The target is an HsdM family class I SAM-dependent methyltransferase from Escherichia coli, possibly a single domain of it.

Target sequence: TKYDFILTNPPFGKKSGWDNIHIDTHYKGPNLDYYFLEHVIDSLAVNGKAAIILPERFLYDVSKECITLKDKIFQNYNLDCILSIPSGALLPYTAVKLCILFISNPGPTDRIFFYNLNNGEKYSRTNLSLINI

Starting antibody Fv, with heavy (H:) and light (L:) chains each numbered sequentially and target residues left unprefixed: VH: EVQLVESGGGLVQPGGSLRLSCAASGFTTDLFIIHWVRQAPGKGLEWVASILWFNLEKYYADSVKGRFTISADTSKNTAYLQMNSLRAEDTAVYYCARADVLLPYRGFDYWGQGTLVTVSS VL: DIQMTQSPSSLSASVGDRVTITCRASQSISNYLAWYQQKPGKAPKLLIYSASSLQSGVPSRFSGSRSGTDFTLTISSLQPEDFATYYCQQTSSPTTYTFGQGTKVEIK

Folding the sequences together gives this model.
Amino acid sequence: TKYDFILTNPPFGKKSGWDNIHIDTHYKGPNLDYYFLEHVIDSLAVNGKAAIILPERFLYDVSKECITLKDKIFQNYNLDCILSIPSGALLPYTAVKLCILFISNPGPTDRIFFYNLNNGEKYSRTNLSLINI
Amino acid sequence: EVQLVESGGGLVQPGGSLRLSCAASGFTTDLFIIHWVRQAPGKGLEWVASILWFNLEKYYADSVKGRFTISADTSKNTAYLQMNSLRAEDTAVYYCARADVLLPYRGFDYWGQGTLVTVSS
Amino acid sequence: DIQMTQSPSSLSASVGDRVTITCRASQSISNYLAWYQQKPGKAPKLLIYSASSLQSGVPSRFSGSRSGTDFTLTISSLQPEDFATYYCQQTSSPTTYTFGQGTKVEIK
């Protein structure tokens, strides 16, 4: 089933801790949140939009499995915006440094607006960046 | 625009130490990787070390593990390569280069002009 | 451990010739391969990424292709400024980058 809008805060952690969850993805790595990310983009209808919360680790993850997933997203979907959330913003729920990805169907991704909210210290006029793909 | 400038090369004796610097400018985000790549005289390119700018995670080629240390001072937009226990085979031009951390499979899109390190008695 | 084998090690060609350089990966790297040009005394310059995508500012006479683990750089009509050494690089793992040994292109 395809959706026009998806908003999700998926479970994080290792796939091995979720053996009873069936998610049909090309991603086969250890990070459960990346299974949900691929499922989200596969579930977008034409002109569909998604917002998904992920650990900020996704931005820095250079594993082969993550690179393949990133390449799929950039080639087929529009990663419109990445919003980096300040440390501790979701305490006590989680201490993990988070970001929100805003994705629309279809792609490709040309440019990404990167929004870095203050890391809990102070507001800055240079929190917005443009990333060319 | 994006510019990388290496410095710190020179002549050093075997067993000696040397620190290279890579001054970066023109970057609009911290979402990049800095690499050191060396080229021995008349030879090809050899990747040496990498540092992910945003989280400072580091990677090393087996040939330099335990002897070389990559680091960064983000306040100065400068990466460093500390080279200890230098050997004759470490003689090379050392380049710093950049890749996008989101698109690391696109290779190294910016390079400095290199700095020569000569390890000789 | 991924090895990149380039051939030939050198070649001579005339202006206007079609030049082909090959690179073979020791295992599958998908399309994650880059080509660089290096002129004497200069740093390498990225020409092609993802096997066939042309880097901005690179002339259209350069092209890349893939067949399995074999990759090809083609210069459709060699120009005098194309005298250089060319390197392939596997980019499938950013923590274990491997370059080919290089191909020197000399103008007759």

Every structure and every change in binding described here comes from computation, with nothing measured in the lab.

Q: Is L:Y32H predicted to make this antibody a weaker binder?

A: No, predicted binding is about the same. In CDR-L1, the tyrosine only grazes the target's I67, T68 and D71, and histidine keeps just the light touch on I67. The lost contacts seem to matter little, and the starting design remains the current lead.

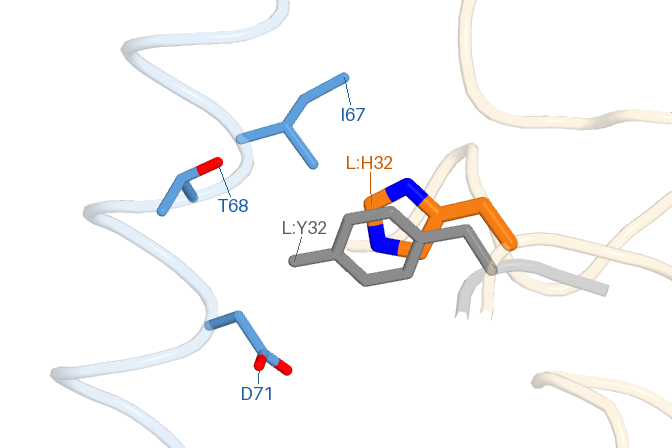
L:Y32H beside target I67, T68 and D71, with the old side chain in gray, the new one in orange and target residues in blue. Dashes in these pictures mark polar contacts in a single prediction; a bond that most other predictions lack is treated as absent in the text.

Q: Are H:F54E, H:Y59N and H:L102P together likely to make the binder stickier?

A: No, likely far less sticky, and no reliable pose emerges. In the current lead, H:F54 in CDR-H2 rests on target E56 and Y60, H:Y59 brushes V62, and H:L102 in CDR-H3 sits against L59 and I131. Glutamate could repel E56, and proline could distort CDR-H3, but the effects can't be separated.

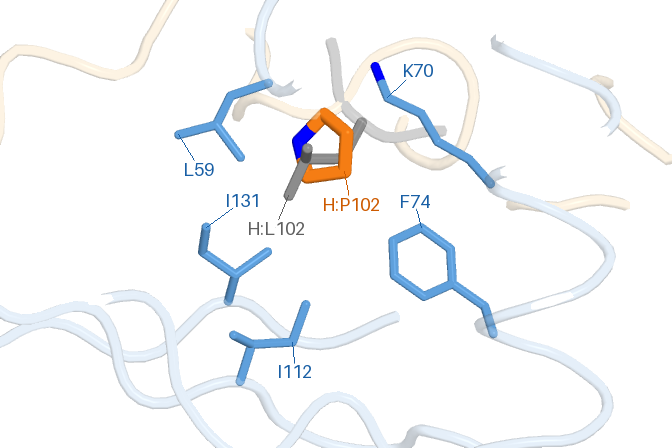
H:L102P with target L59, K70, F74, I112 and I131.

Q: Does computed binding rise after L:S92K?

A: No, it falls. The CDR-L3 serine lies at the edge of target K64, whereas the lysine skims V62, and H:Y105 loses its packing against D71. Repulsion between the new lysine and K64 is one possible cause.

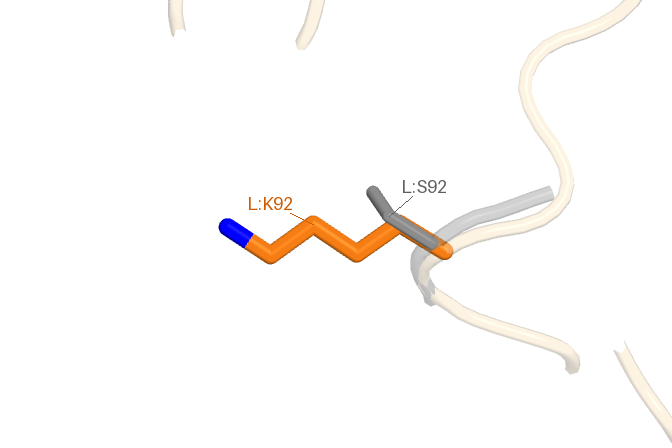
L:S92K, with the old binder overlaid on the new pose and no target residue near enough to show.

Q: Does L:Y32V weaken predicted binding?

A: No, it strengthens it, and this variant becomes the current lead. Like histidine, valine only grazes target I67, but here the whole pose shifts. CDR-H2 gains hydrogen bonds from the H:F54 backbone to N116, from H:N55 to E56 and from H:E57 to Y60.

In exchange, the H:T28 backbone lets go of S129, H:L103 leaves I133, and H:Y105 stops packing against D71. The benefit probably comes from the new seating, which the smaller side chain may allow.

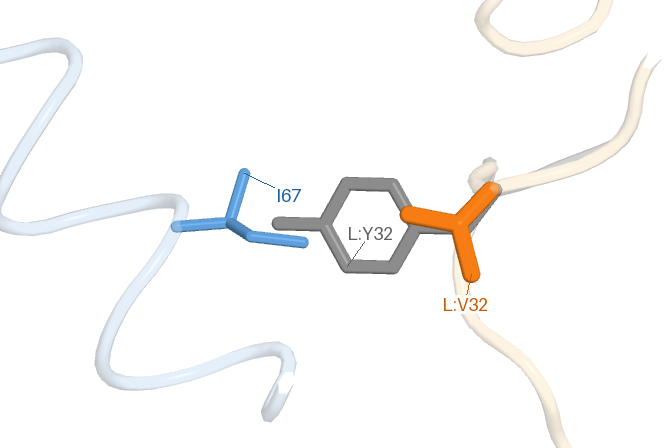
L:Y32V near target I67, with the old binder overlaid on the new pose.

Q: Is H:T29I likely to make the binder stickier?

A: No, likely less sticky. The CDR-H1 threonine lightly touches target L128 and S129, while isoleucine finds no lasting contact, and H:V101 comes away from L59. Extra hydrophobic bulk with nothing to rest on may unsettle the neighboring loops.

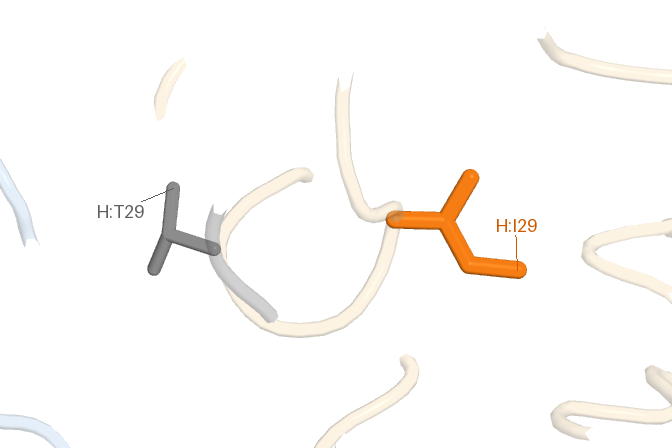
H:T29I, with the old binder overlaid on the new pose and no target residue within drawing range.

Q: Does modelled binding go up after H:P104R?

A: No, it goes down. Both residues lie against target V62 from CDR-H3. H:T29 gains packing on I131 and H:D30 on F114, but H:L103 loses F74. Proline may help hold the loop's shape, and a flexible, charged arginine seems a poorer partner for valine.

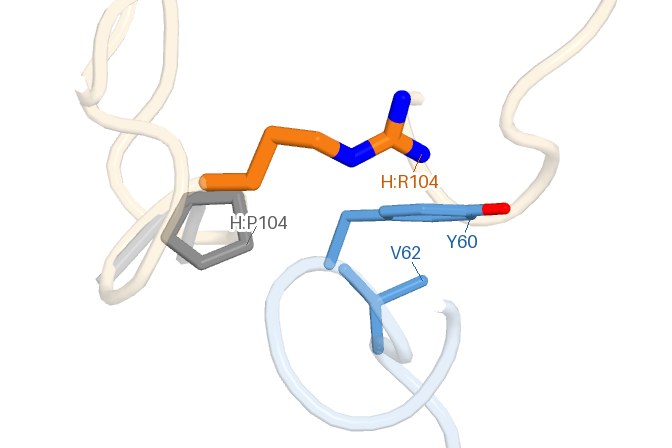
H:P104R beside target Y60 and V62.

Q: Is H:Y105L expected to make this a weaker binder?

A: Yes, much weaker, with no dependable pose. In the current lead, this CDR-H3 tyrosine leans on target I67 and hydrogen-bonds to D71. Leucine is still hydrophobic but lacks both the flat ring and the hydroxyl, and either loss could matter.

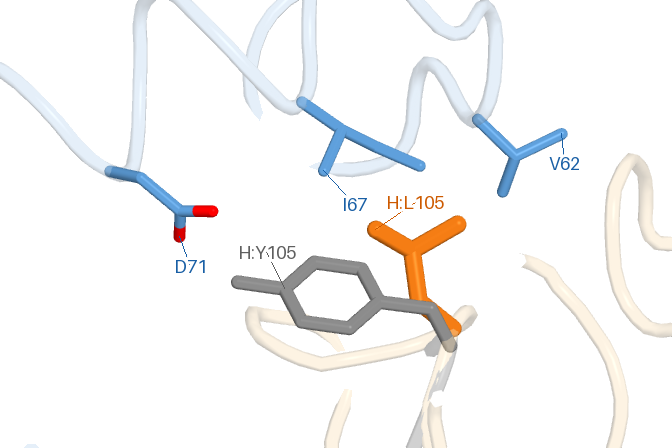
H:Y105L overlaid on the earlier design's pose, with target V62, I67 and D71.

Q: Is L:S28G likely to make the binder stickier?

A: No, binding is likely about unchanged. The serine's faint contact with target K64 disappears, while H:D30 picks up a hydrogen bond to S124. This CDR-L1 side chain appears dispensable, and the current lead stays.

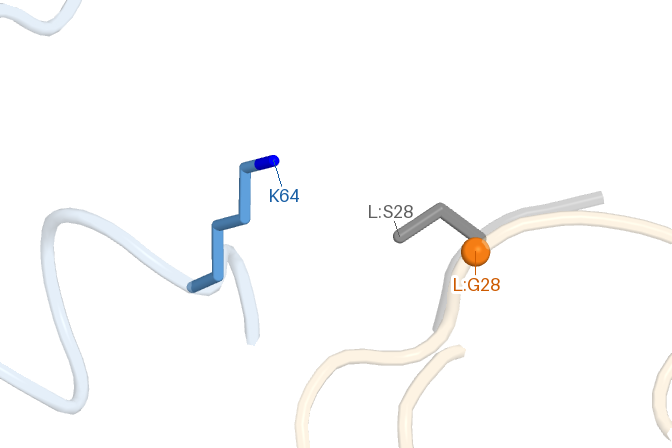
L:S28G near target K64.

Q: Does predicted binding rise after H:E57D, H:L102R and L:S93N?

A: No, it falls steeply, and the complex has no convincing pose. Beforehand, H:E57 hydrogen-bonds to target Y60 and L:S93 brushes V62. H:L102 nestles among L59, I82 and I131, with its backbone hydrogen-bonded to K70. Burying arginine's charge in that greasy pocket is the natural suspect, though it isn't tested alone.

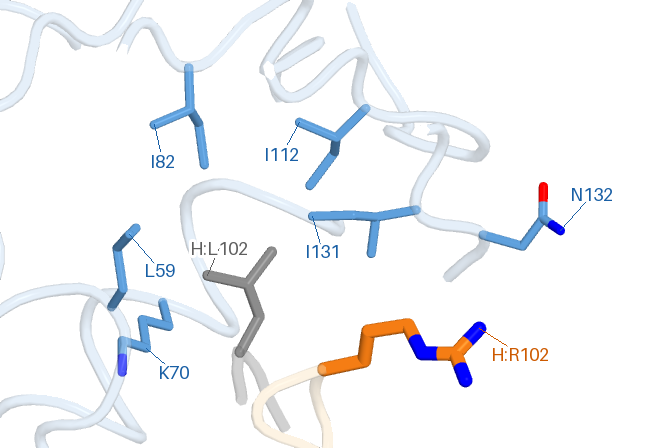
H:L102R with target L59, K70, I82, I112, I131 and N132.

Q: Does H:L56G make for a weaker binder in the prediction?

A: No, a stronger one, and it takes over as the current lead. Neither residue holds a steady contact with the target, yet the pose moves. H:D30 gains a hydrogen bond to N116, and H:F54 gains packing on S84 and a backbone hydrogen bond to N118.

Meanwhile, H:F54 leaves Y60, H:V101 leaves L59, and H:Y105 gives up its hydrogen bond to D71, so that bond is apparently optional in this pose. Glycine permits backbone angles that leucine resists, which may let CDR-H2 settle more comfortably.

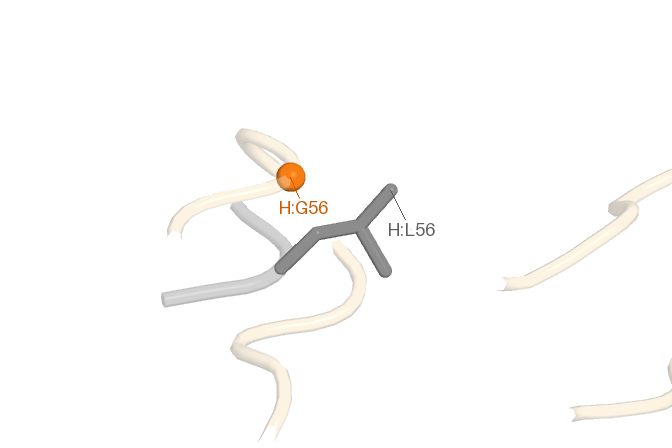
H:L56G, with no target residue close enough to appear.

Q: Are H:L31V, H:E57D and L:S92R likely to make the binder stickier?

A: No, likely much less sticky. In CDR-H1, H:V31 keeps the leucine's contact with target F114 and adds S129 and I131. H:D57 preserves the hydrogen bond to Y60, and L:R92 grazes V62 as the serine does. H:F54 loses S84, but the contacts hardly explain so large a drop. A positive charge at L:92 is a suspect, given the earlier lysine.

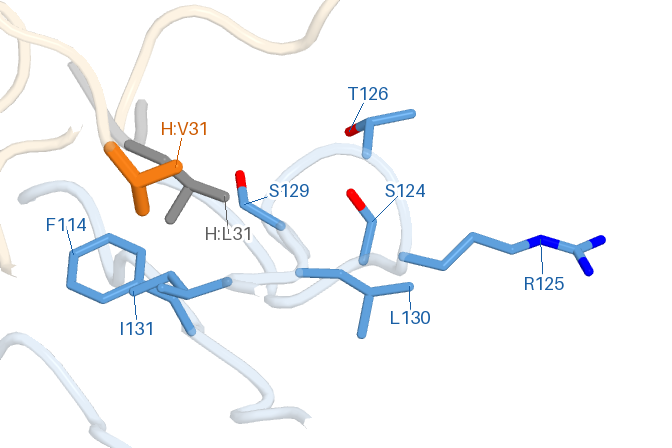
H:L31V with nearby target residues including F114, S129 and I131.

Q: Does computed binding rise after H:L52I, H:D100R and L:T91I?

A: Yes, it rises, and all three carry forward in the current lead. H:I52 in CDR-H2 keeps the leucine's place against target Y60. In CDR-H3, H:R100 hydrogen-bonds to the backbone of N132, where aspartate has no steady partner, and L:I91 in CDR-L3 newly brushes V62. H:N55 also gains a hydrogen bond to Y60, while L:P94 slips off that ring.

Arginine's reach and hydrogen-bond donors suit a backbone carbonyl, but the credit belongs to the set.

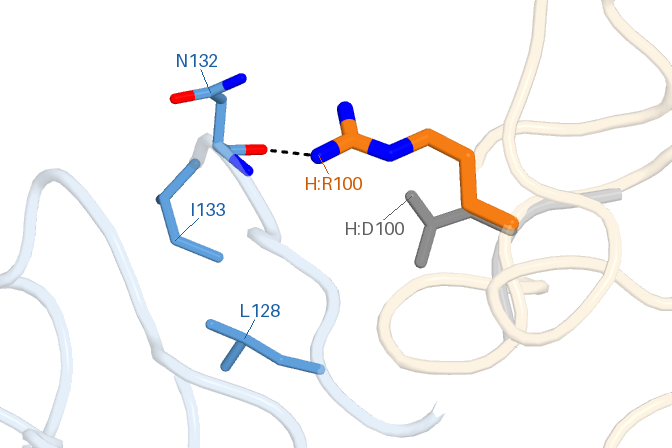
H:D100R with target L128, N132 and I133.

Q: Are H:N55L, H:Y59R and L:S93G predicted to weaken the binder?

A: Yes, by a wide margin. H:N55 hydrogen-bonds to target E56 and Y60, whereas leucine can only lie against them. H:R59 loses the tyrosine's light touch on Y60, and L:G93 still skims V62. Elsewhere, H:D30 loses its bond to N116, H:F54 leaves E56, and H:V101 leaves Y60. Depriving E56 of a polar partner plausibly contributes, although the other mutations may too.

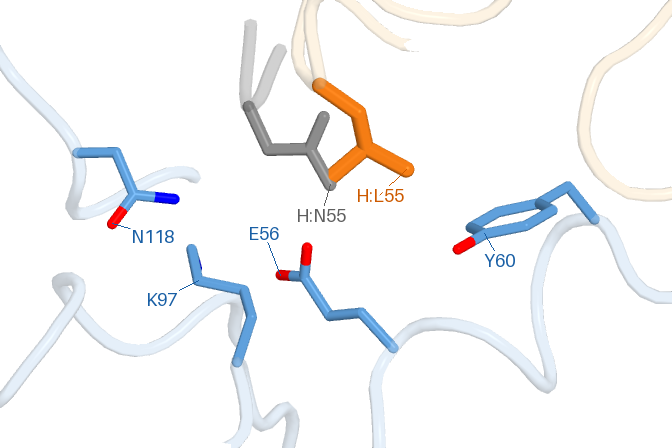
H:N55L among target E56, Y60, K97 and N118.

Q: Are H:T28S, H:V101L and H:L102W likely to make the binder stickier?

A: No, likely far less sticky. H:S28 turns a faint touch on target S129 into a hydrogen bond, and H:L101 stays against Y60. H:W102 keeps L59, I82 and I131 and reaches I112 and F114, but gives up F74 and the backbone bond to K70. The hydrogen bonds from H:D30 to N116 and from H:N55 to Y60 also vanish. Tryptophan may be too large for the pocket, though its effect isn't isolated.

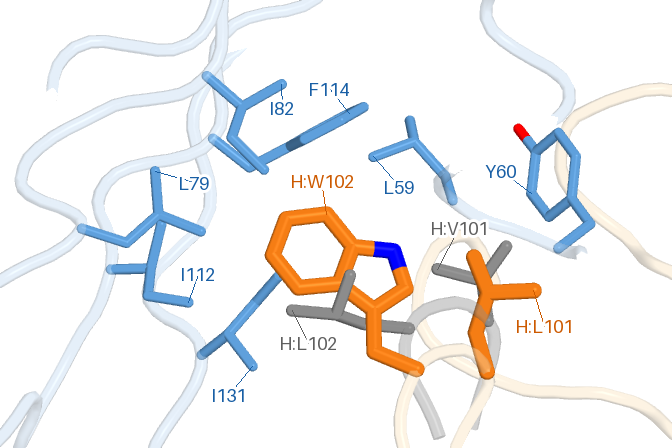
H:L102W and H:V101L with target residues including L59, Y60, I82, I112, F114 and I131.

Q: Does predicted binding climb after H:T28D, L:S30D and L:I91L?

A: No, it stays roughly flat, so the current lead is kept. H:D28 gains a hydrogen bond to target S129. L:D30 in CDR-L1 rests against K64 as the serine does, with no salt bridge evident, and L:L91 still grazes V62. A hydrogen bond that is open to solvent may simply replace one to water.

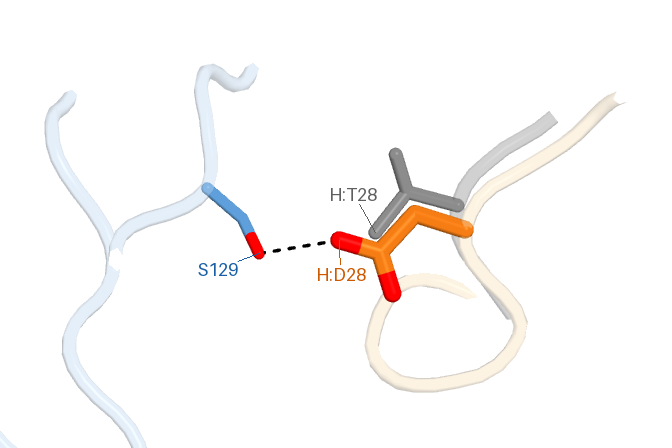
H:T28D beside target S129.

Q: Do H:I52V, L:S93N and L:P94I make this a weaker binder in the prediction?

A: No, a stronger one, and the variant becomes the current lead. H:V52 stays against target Y60, and L:N93 keeps the light touch on V62. In CDR-L3, L:I94 now packs against Y60, where the proline has no lasting contact, and H:N55 gains packing on K97. More hydrophobic cover for Y60 is a reasonable explanation, though the mutations arrive together. L:S93N also appears in an earlier variant that fares badly, so a poor combination need not rule out each member.

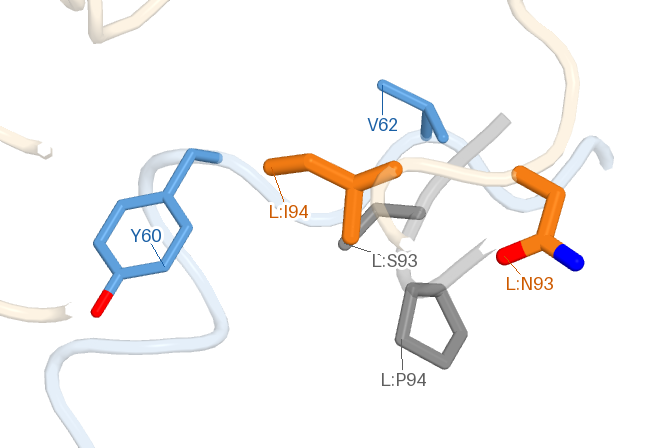
L:P94I and L:S93N near target Y60 and V62.

That variant is the best overall, with a confidently modelled interface and far better predicted binding than the start. It carries H:L52V, H:L56G, H:D100R, L:Y32V, L:T91I, L:S93N and L:P94I.

Final design: VH: EVQLVESGGGLVQPGGSLRLSCAASGFTTDLFIIHWVRQAPGKGLEWVASIVWFNGEKYYADSVKGRFTISADTSKNTAYLQMNSLRAEDTAVYYCARARVLLPYRGFDYWGQGTLVTVSS VL: DIQMTQSPSSLSASVGDRVTITCRASQSISNVLAWYQQKPGKAPKLLIYSASSLQSGVPSRFSGSRSGTDFTLTISSLQPEDFATYYCQQISNITTYTFGQGTKVEIK

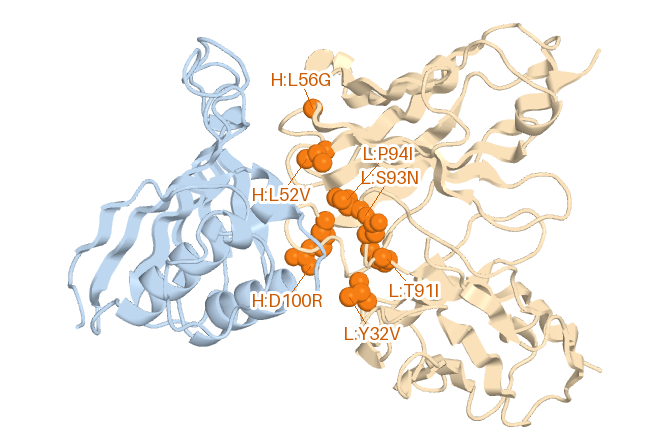
The final complex, with the target in pale blue, the binder in pale orange and side chains that differ from the start as orange spheres.

For this target, the predictions favor hydrophobic side chains on two patches. One centers on target Y60, which is surrounded by H:V52, H:F54, H:V101, H:P104 and L:I94, with H:Y105 covering nearby V62 and I67. The other is the pocket of L59, F74, I82 and I131, filled by H:L102, while H:L31 covers adjacent F114 and I131. Leucine looks the safest choice at H:102, since proline, arginine and tryptophan each appear only in combinations predicted to be much worse.

Around those patches, the favored design places polar groups where they have partners: H:N55 with target E56 and Y60, H:D30 with N116, H:R100 with the N132 backbone, and the H:L102 backbone with K70. The predictions also favor valine at L:32 and glycine at H:56, which barely meet the target, if at all, yet change how the antibody sits.

They argue against leucine for the tyrosine at H:105, arginine for the proline at H:104, isoleucine at H:29 and positive charge at L:92. Removing the polar side chain at H:55 looks risky too, while adding a hydrogen bond to S129 from H:28 shows no predicted benefit in the combinations tried.